Student: The target is the response regulatory domain of Mycobacterium tuberculosis RegX3: SVLIVEDEESLADPLAFLLRKEGFEATVVTDGPAALAEFDRAGADIVLLDLMLPGMSGTDVCKQLRARSSVPVIMVTARDSEIDKVVGLELGADDYVTKPYSARELIARIRAVL

The starting antibody Fv is: VH: QVQLQESGPGLVKPSETLSLTCTVSGFSISGGLWHWVRQAPGKGLEWLGVISGSIPGYYNTPFTSRLTISVDTSKNQFSLKLSSVTAADTAVYYCAREEGGALDHWGQGTLVTVSS VL: EIVLTQSPDFQSVTPKEKVTITCRASQSIRNYLHWYQQKPDQSPKLLIKHASTLQSGIPSRFSGSGSGTDFTLTINSLEAEDAATYYCQQFYTSQYTFGQGTKLEIK

Folding the sequences together gives this model.
């Protein structure tokens, strides 16, 4: 199953739909606390994590997921200075993808990590 | 505040093409997932298909040979065309928006009758 | 195709009673199931997401439970305005399907 953490539902919903079409189970949550609650409730085989979340930051979500598990995490970032911040912070993510992304590329990366 | 409104002819002759448009306000159609669902009189809900800016039309399997869903981002509209209609296609047609995996915003529906 | 079978098809109910509606899936769909309410001549309205999560603005007398193949919608103290047809819908696959519906009428 795939847990998508993305506050912009207009981006997340099409991705979840495509993942289900490809045979994955996919769930969308829109903030950090919801992501942690859903992970604690049902787990996930991989997490797609937007760094730019309202309230609890994506980096904090990743740290809390690492405290709980070794679940694969793919970070989703904007291209400007966010890539440098992610690299400089050494977050321990398994892969990262910049927005805007190709759904085909993202699905391939998910398969590669699993 | 997200609002969807179906429009189109209420009467279609057998063997012709049923054509409907859903006008969306309060949200850009270039994102999100936009569905068509129908309901024959006295019957249940039947999912027809979906489209988005990033997904070409994807249809309920029995309809793949007759159904086309398209989007017009400049008008903030998406549309349905169902070819070769019969009386079995008489129904209320709804457009709907998916949010978080659920159809949480629906149009008011429009009845289309297939009759000679 | 994932078939959702609701039970009963129809139920005549008394206000203040507890009402239970079931939905059975032809294969496991985990918690990938939603419930909708449709009043006469109105569009469907989302009630419950992911089998058990109450949609914002929906009265707390509504609840959902279940996972896998067997799901239940419960109305704990029926109100007159709850007379409607209720549908389950699965989104486990991208070929969405609805149950056939359960109609509740007030005695």
């Amino acid at each position: 199953s795939v847990l998508i953490v993305e506050d912009e539902e207009s981006l997340a919903d099409p991705l979840a739909f495509l993942l289900r079409k490809e045979g994955f189970e996919a769930t969308v949550v829109t903030d950090g606390p919801a992501a942690l609650a859903e992970f604690d409730r049902a787990g996930a085989d991989i997490v797609l994590l937007d760094l730019m979340l309202p309230g609890m930051s994506g980096t904090d979500v990743c740290k809390q997921l690492r405290a709980r598990s070794s679940v694969p995490v793919i970070m989703v970032t904007a291209r400007d200075s966010e890539i440098d911040k992610v690299v400089g912070l050494e977050l321990g993510a398994d892969d990262y993808v910049t927005k805007p992304y190709s759904a085909r590329e993202l699905i391939a990366r998910i398969r590669a990590v699993l | 505040q997200v609002q969807l409104q179906e429009s189109g002819p209420g009467l279609v002759k057998p063997s012709e093409t049923l054509s409907l448009t859903c006008t969306v306000s309060g949200f850009s159609i270039s994102g999100g997932l936009w569905h068509w669902v129908r309901q024959a009189p006295g019957k249940g809900l039947e999912w027809l298909g979906v489209i988005s800016g990033s997904i070409p039309g994807y249809y309920n399997t029995p309809f793949t040979s007759r159904l086309t869903i398209s989007v017009d981002t400049s008008k903030n509209q998406f549309s349905l065309k169902l070819s070769s209609v019969t009386a079995a296609d008489t129904a209320v047609y709804y457009c709907a928006r998916e949010e978080g995996g659920a159809l949480d915003h629906w149009g008011q529906g429009t009845l289309v009758t297939v009759s000679s | 195709e994932i078939v959702l079978t609701q039970s009963p098809d129809f139920q005549s109910v008394t206000p203040k009673e507890k009402v239970t509606i079931t939905c059975r899936a032809s294969q496991s769909i985990r918690n990938y199931l939603h419930w909708y309410q449709q009043k006469p001549d109105q569009s469907p309205k989302l009630l419950i997401k992911h089998a058990s999560t109450l949609q914002s603005g929906i009265p707390s007398r509504f609840s959902g439970s279940g996972s896998g193949t067997d799901f239940t919608l419960t109305i704990n103290s029926l109100e007159a305005e709850d007379a409607a047809t209720y549908y389950c819908q699965q989104f486990y696959t991208s070929q969405y399907t609805f149950g056939q519906g359960t109609k509740l009428e007030i005695k």

Tutor: The structures are modelled, so every effect on binding is a prediction rather than a measurement.

Student: Numbering each chain sequentially, with H: for heavy, L: for light and no prefix for the target, what does H:S52→Y do? The serine only grazes P14.

Tutor: It comes out far behind the start in the prediction. No reliable pose emerges, perhaps because the ring has no room.

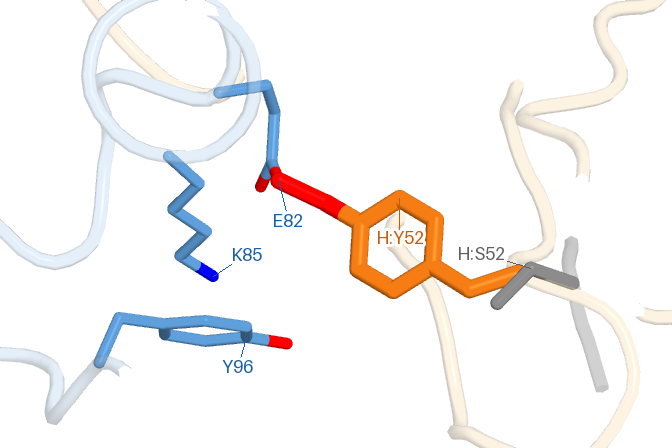
H:S52→Y with the old binder overlaid, showing the old side chain in gray, the new in orange, and target E82, K85 and Y96 in blue. Each close-up shows one of several predicted models, with close polar atoms joined by dashes; only those that persist from model to model count as bonds in the text.

Student: What about H:G100→N? The glycine's backbone hydrogen-bonds to D13.

Tutor: This is a much poorer predicted binder, with no dependable placement. The loop may need glycine's smallness or flexibility to approach D13.

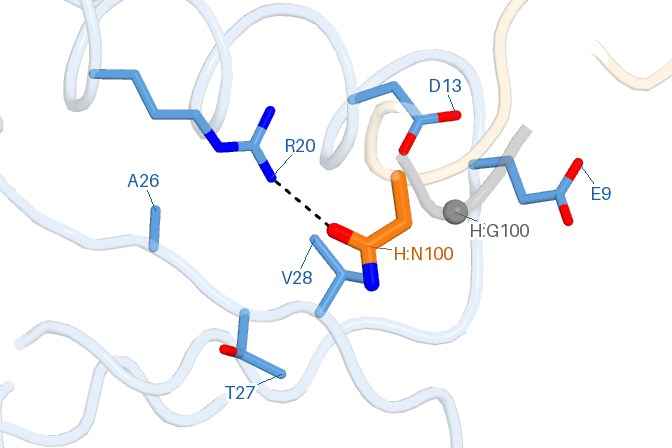
H:G100→N with target E9, D13 and R20.

Student: L:S94 rests against F17 and K21 and hydrogen-bonds to their backbones. How does L:S94→V fare?

Tutor: The modelled interaction gets weaker. Valine touches F17, R20 and K21, but lacks a hydroxyl for those bonds. L:F91 also loses R20 and L:Y96 loses F17, suggesting that the branched side chain unsettles its neighbours.

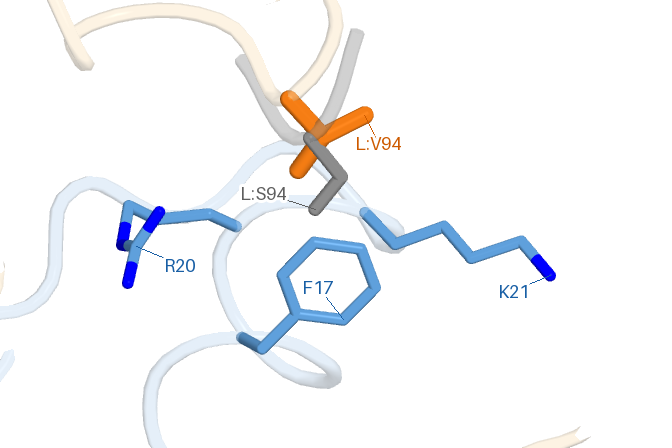
L:S94→V with target F17, R20 and K21.

Student: And L:S94→W, at that same contact?

Tutor: By the model, it is far less likely to bind than the start, and its pose is uncertain. Both replacements point to limited space against this helix.

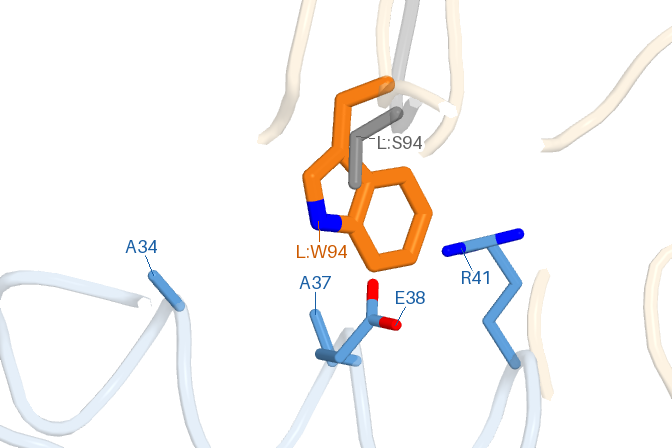
L:S94→W, old binder overlaid, with target A34, A37, E38 and R41.

Student: H:E99 lies against E9, another negative charge. What happens with H:E99→R?

Tutor: The prediction hardly moves, so the start remains the running best. Arginine forms a salt bridge with E9, but H:F27 loses S10 and L:Y32 loses E25, possibly cancelling the benefit.

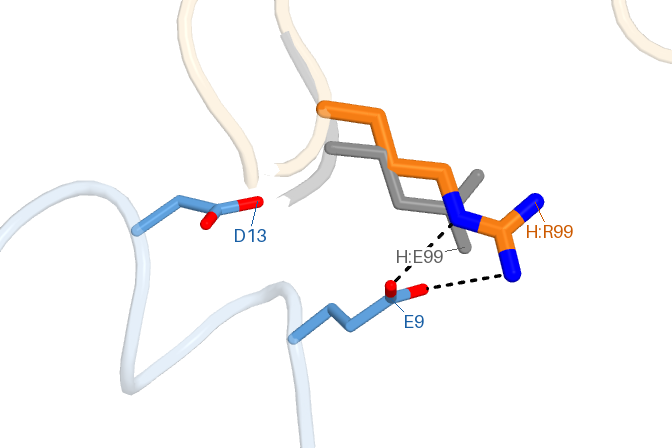
H:E99→R with target E9 and D13.

Student: Suppose that glutamate changes by H:E99→L, alongside L:F91→N, whose phenylalanine leans on R20?

Tutor: That design comes out ahead in the prediction and becomes the running best. Leucine lies against E9 and S10, while asparagine only brushes R20. Removing repulsion while keeping contact may help, but neither mutation is tested alone.

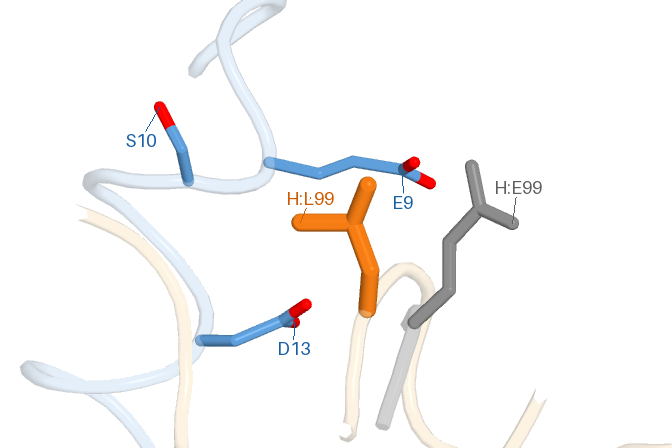
H:E99→L with target E9, S10 and D13.

Student: H:I55 now contacts P14 and F17, and L:Y92 contacts E25. What of H:I55→V with L:Y92→F?

Tutor: The modelled interaction gets much weaker. Valine sits against F17, L18 and K21, and phenylalanine finds no lasting partner. The H:G32 bond to S10 and the L:R30 salt bridge to E25 disappear, suggesting that the binder slips along the helix.

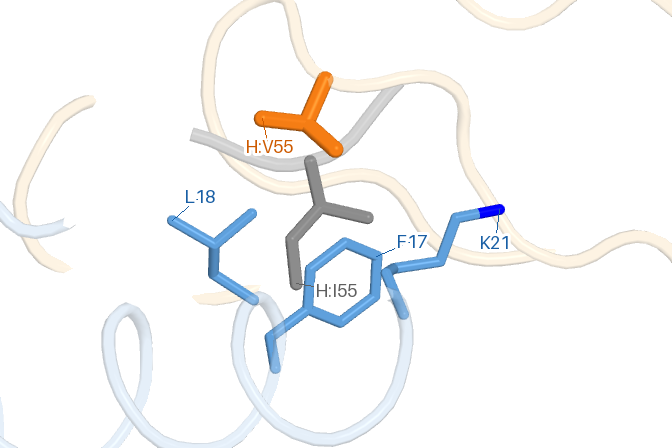
H:I55→V, old binder overlaid, with target F17, L18 and K21.

Student: How about changing that isoleucine by H:I55→R, together with L:R30→E? L:R30 forms a salt bridge with E25, hydrogen-bonds to T27 and sits near R41.

Tutor: This pair falls far behind in the prediction. The binder docks differently, with H:R55 making backbone hydrogen bonds to E8 and S10, and L:E30 skimming M56. Charge on a hydrophobic patch or an acid facing E25 could each be responsible.

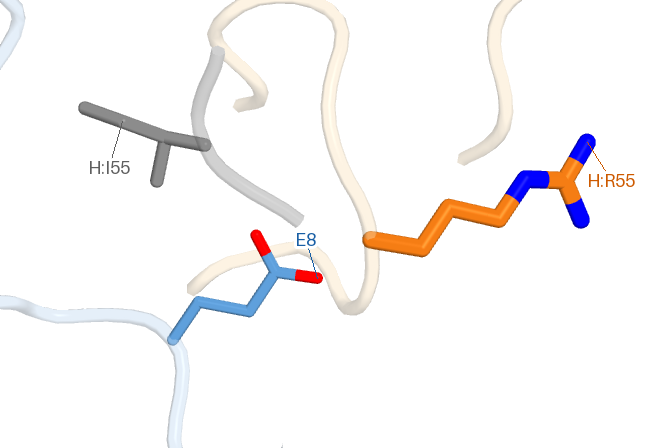
H:I55→R, old binder overlaid, with target E8.

Student: H:G31 scarcely reaches S10, and L:N91 scarcely reaches R20. What do H:G31→E and L:N91→E give?

Tutor: A much poorer predicted binder. H:E31 hydrogen-bonds to S10 and L:E91 forms a salt bridge with R20, so their contacts don't explain it. Possibly two more acids are unwelcome near E9 and D13.

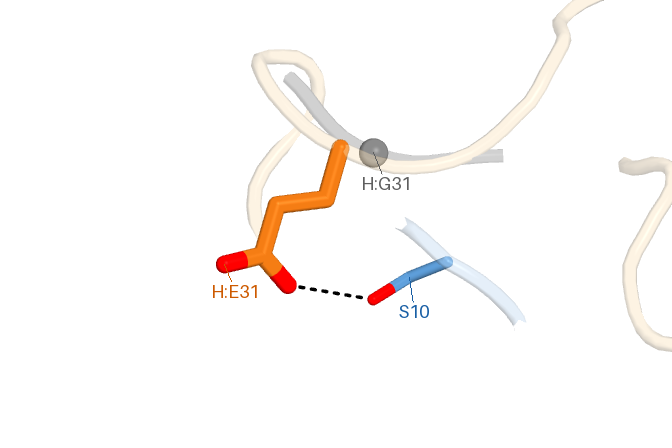
H:G31→E with target S10.

Student: What does L:Y92→F do alone, where tyrosine lies against E25?

Tutor: The modelled interaction gets stronger, making this the running best. Phenylalanine keeps the E25 contact, and the contacts offer no clear reason for the gain. The result does implicate H:I55→V in the earlier pair's loss, alone or through the combination.

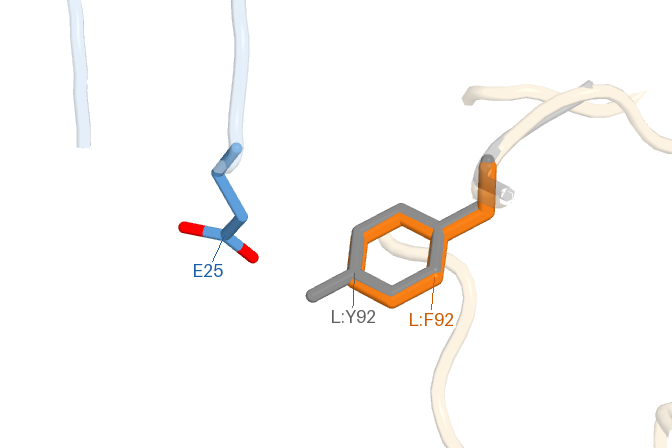
L:Y92→F with target E25.

Student: H:G32 bonds to S10 backbone to backbone, and L:N91 only brushes R20. What about H:G32→S with L:N91→F?

Tutor: Predicted binding is about level, and neither is kept. Serine preserves the bond and phenylalanine regains R20. This hints that H:L99 mattered more than L:N91 earlier, though the serine clouds the comparison.

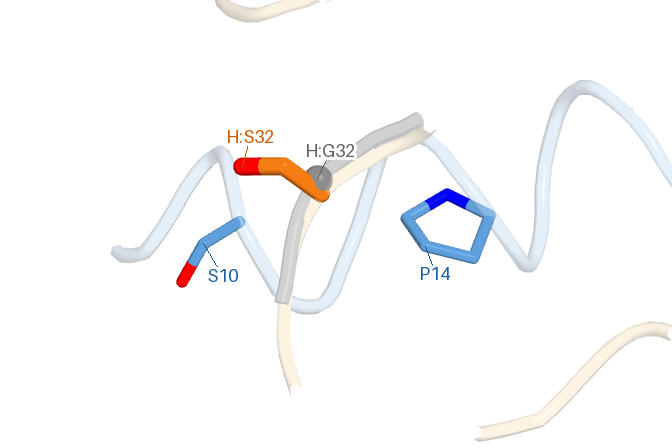
H:G32→S with target S10 and P14.

Student: And H:E98→Q, where the glutamate makes only glancing contact with D13?

Tutor: The model finds it about as likely to bind, so glutamate stays. Glutamine is just as marginal against D13, suggesting that the charge here matters little overall.

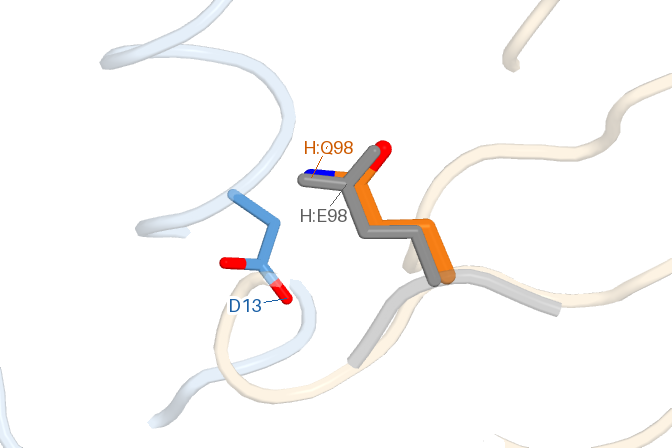
H:E98→Q with target D13.

Student: H:L33 nestles against D13, P14 and F17. How does H:L33→E do?

Tutor: It lands far behind in the prediction, without a trustworthy pose. Glutamate probably suits neither the nonpolar P14 and F17 nor the negative D13.

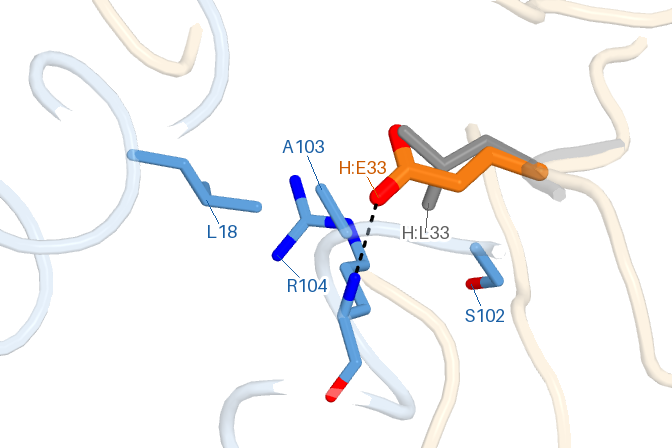
H:L33→E, old binder overlaid, with target L18, S102, A103 and R104.

Student: H:Y58 lies across F17 and K21. What follows from H:Y58→D?

Tutor: The modelled interaction is essentially unchanged, and tyrosine stays. Aspartate hardly reaches either residue, but H:G57 gains a backbone hydrogen bond to K21 and H:F27 meets S10, which may compensate.

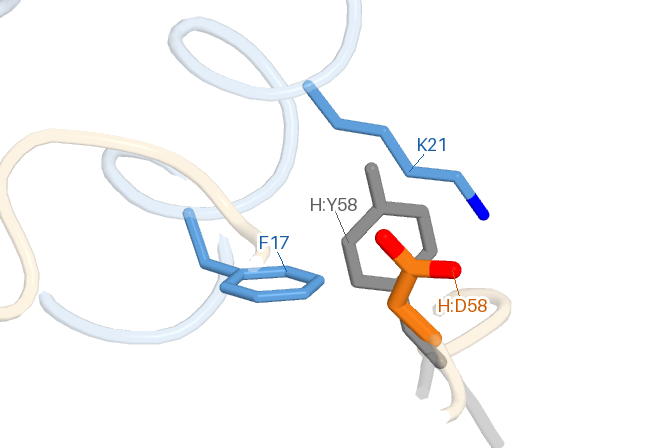
H:Y58→D with target F17 and K21.

Student: L:Y32 hydrogen-bonds to T27 and the backbone of A26, while L:Y96 touches F17. What about L:Y32→A with L:Y96→M?

Tutor: The design roughly ties with the running best in the prediction and is not carried forward. Neither new residue holds a contact. Bonds gained from H:G101 to D13 and from L:R30 to T27 may cover the loss.

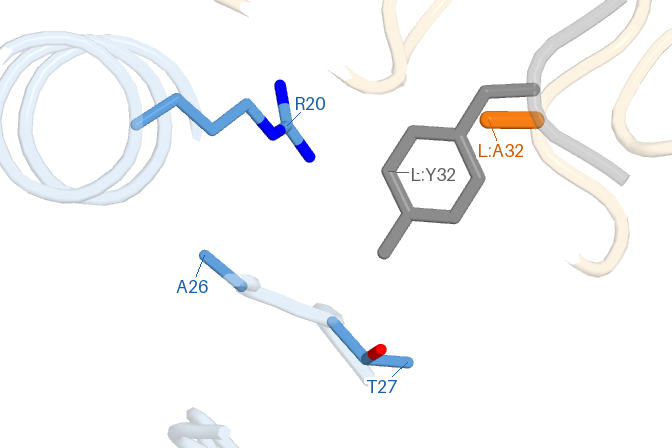
L:Y32→A with target R20, A26 and T27.

Student: And L:Y32→H, replacing that same partner of A26 and T27?

Tutor: This is a better predicted binder and becomes the running best. Histidine rests against E25 and hydrogen-bonds to it, while L:R30 no longer sits near the like-charged R41. The shorter polar ring may be better placed to engage E25.

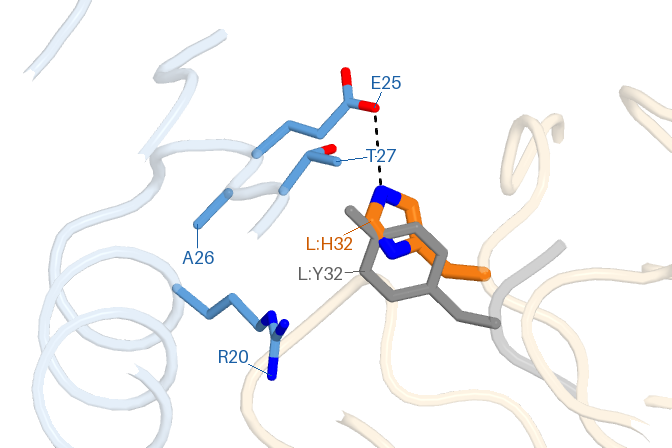
L:Y32→H with target R20, E25, A26 and T27.

Student: Back at the leucine against D13, P14 and F17, what does H:L33→F do?

Tutor: Binding becomes far less likely, by the model. Phenylalanine touches the same residues, but the hydrogen bonds from H:G32 to S10 and from L:H32 to E25 are lost. The larger ring probably props the surfaces apart.

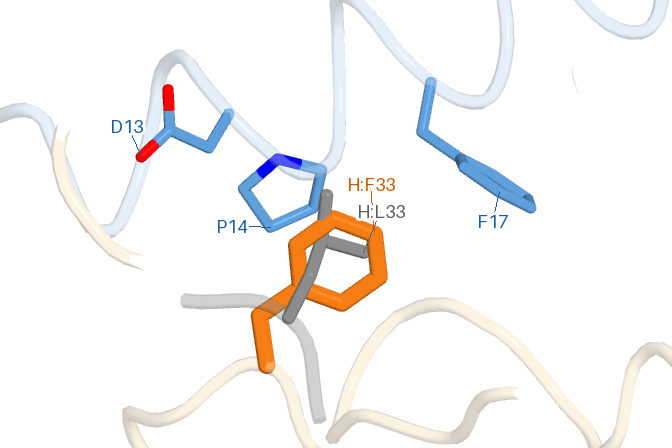
H:L33→F with target D13, P14 and F17.

Student: Which design ranks highest overall?

Tutor: The one carrying H:E99→L, L:Y32→H, L:F91→N and L:Y92→F. It is a far better predicted binder than the start, with a confidently modelled interface.

Its sequence is: VH: QVQLQESGPGLVKPSETLSLTCTVSGFSISGGLWHWVRQAPGKGLEWLGVISGSIPGYYNTPFTSRLTISVDTSKNQFSLKLSSVTAADTAVYYCARELGGALDHWGQGTLVTVSS VL: EIVLTQSPDFQSVTPKEKVTITCRASQSIRNHLHWYQQKPDQSPKLLIKHASTLQSGIPSRFSGSGSGTDFTLTINSLEAEDAATYYCQQNFTSQYTFGQGTKLEIK

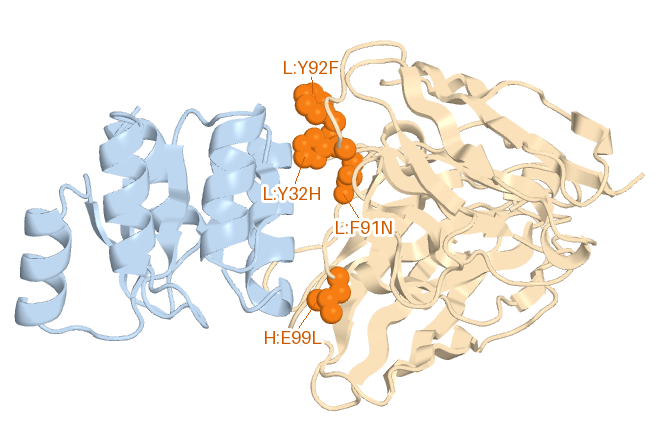
The final complex, with the target pale blue, the binder pale orange and side chains that differ from the start as orange spheres.

Student: What does this target want from a binder?

Tutor: The predictions favor medium-sized hydrophobic side chains on the helical patch around P14 and F17, especially H:L33 and H:I55. H:V50, H:Y58 and L:Y96 also surround F17, though the two tyrosines appear replaceable.

They favor small residues at H:S52, H:G100 and L:S94, with backbone hydrogen bonds from H:G32 to S10 and from H:G100 to D13. Around E25 in the target's loop, they prefer positive L:R30, hydrogen-bonding L:H32 and nonpolar L:F92. Uncharged H:L99 beside E9 also seems useful, though its gain comes paired with L:N91.

The models argue against charge or extra bulk at H:L33 and against enlarging H:S52, H:G100 or L:S94. On the less certain evidence of paired mutations, they also disfavor shortening or charging H:I55 and placing acids at H:G31, L:R30 or L:N91, even when a new salt bridge forms.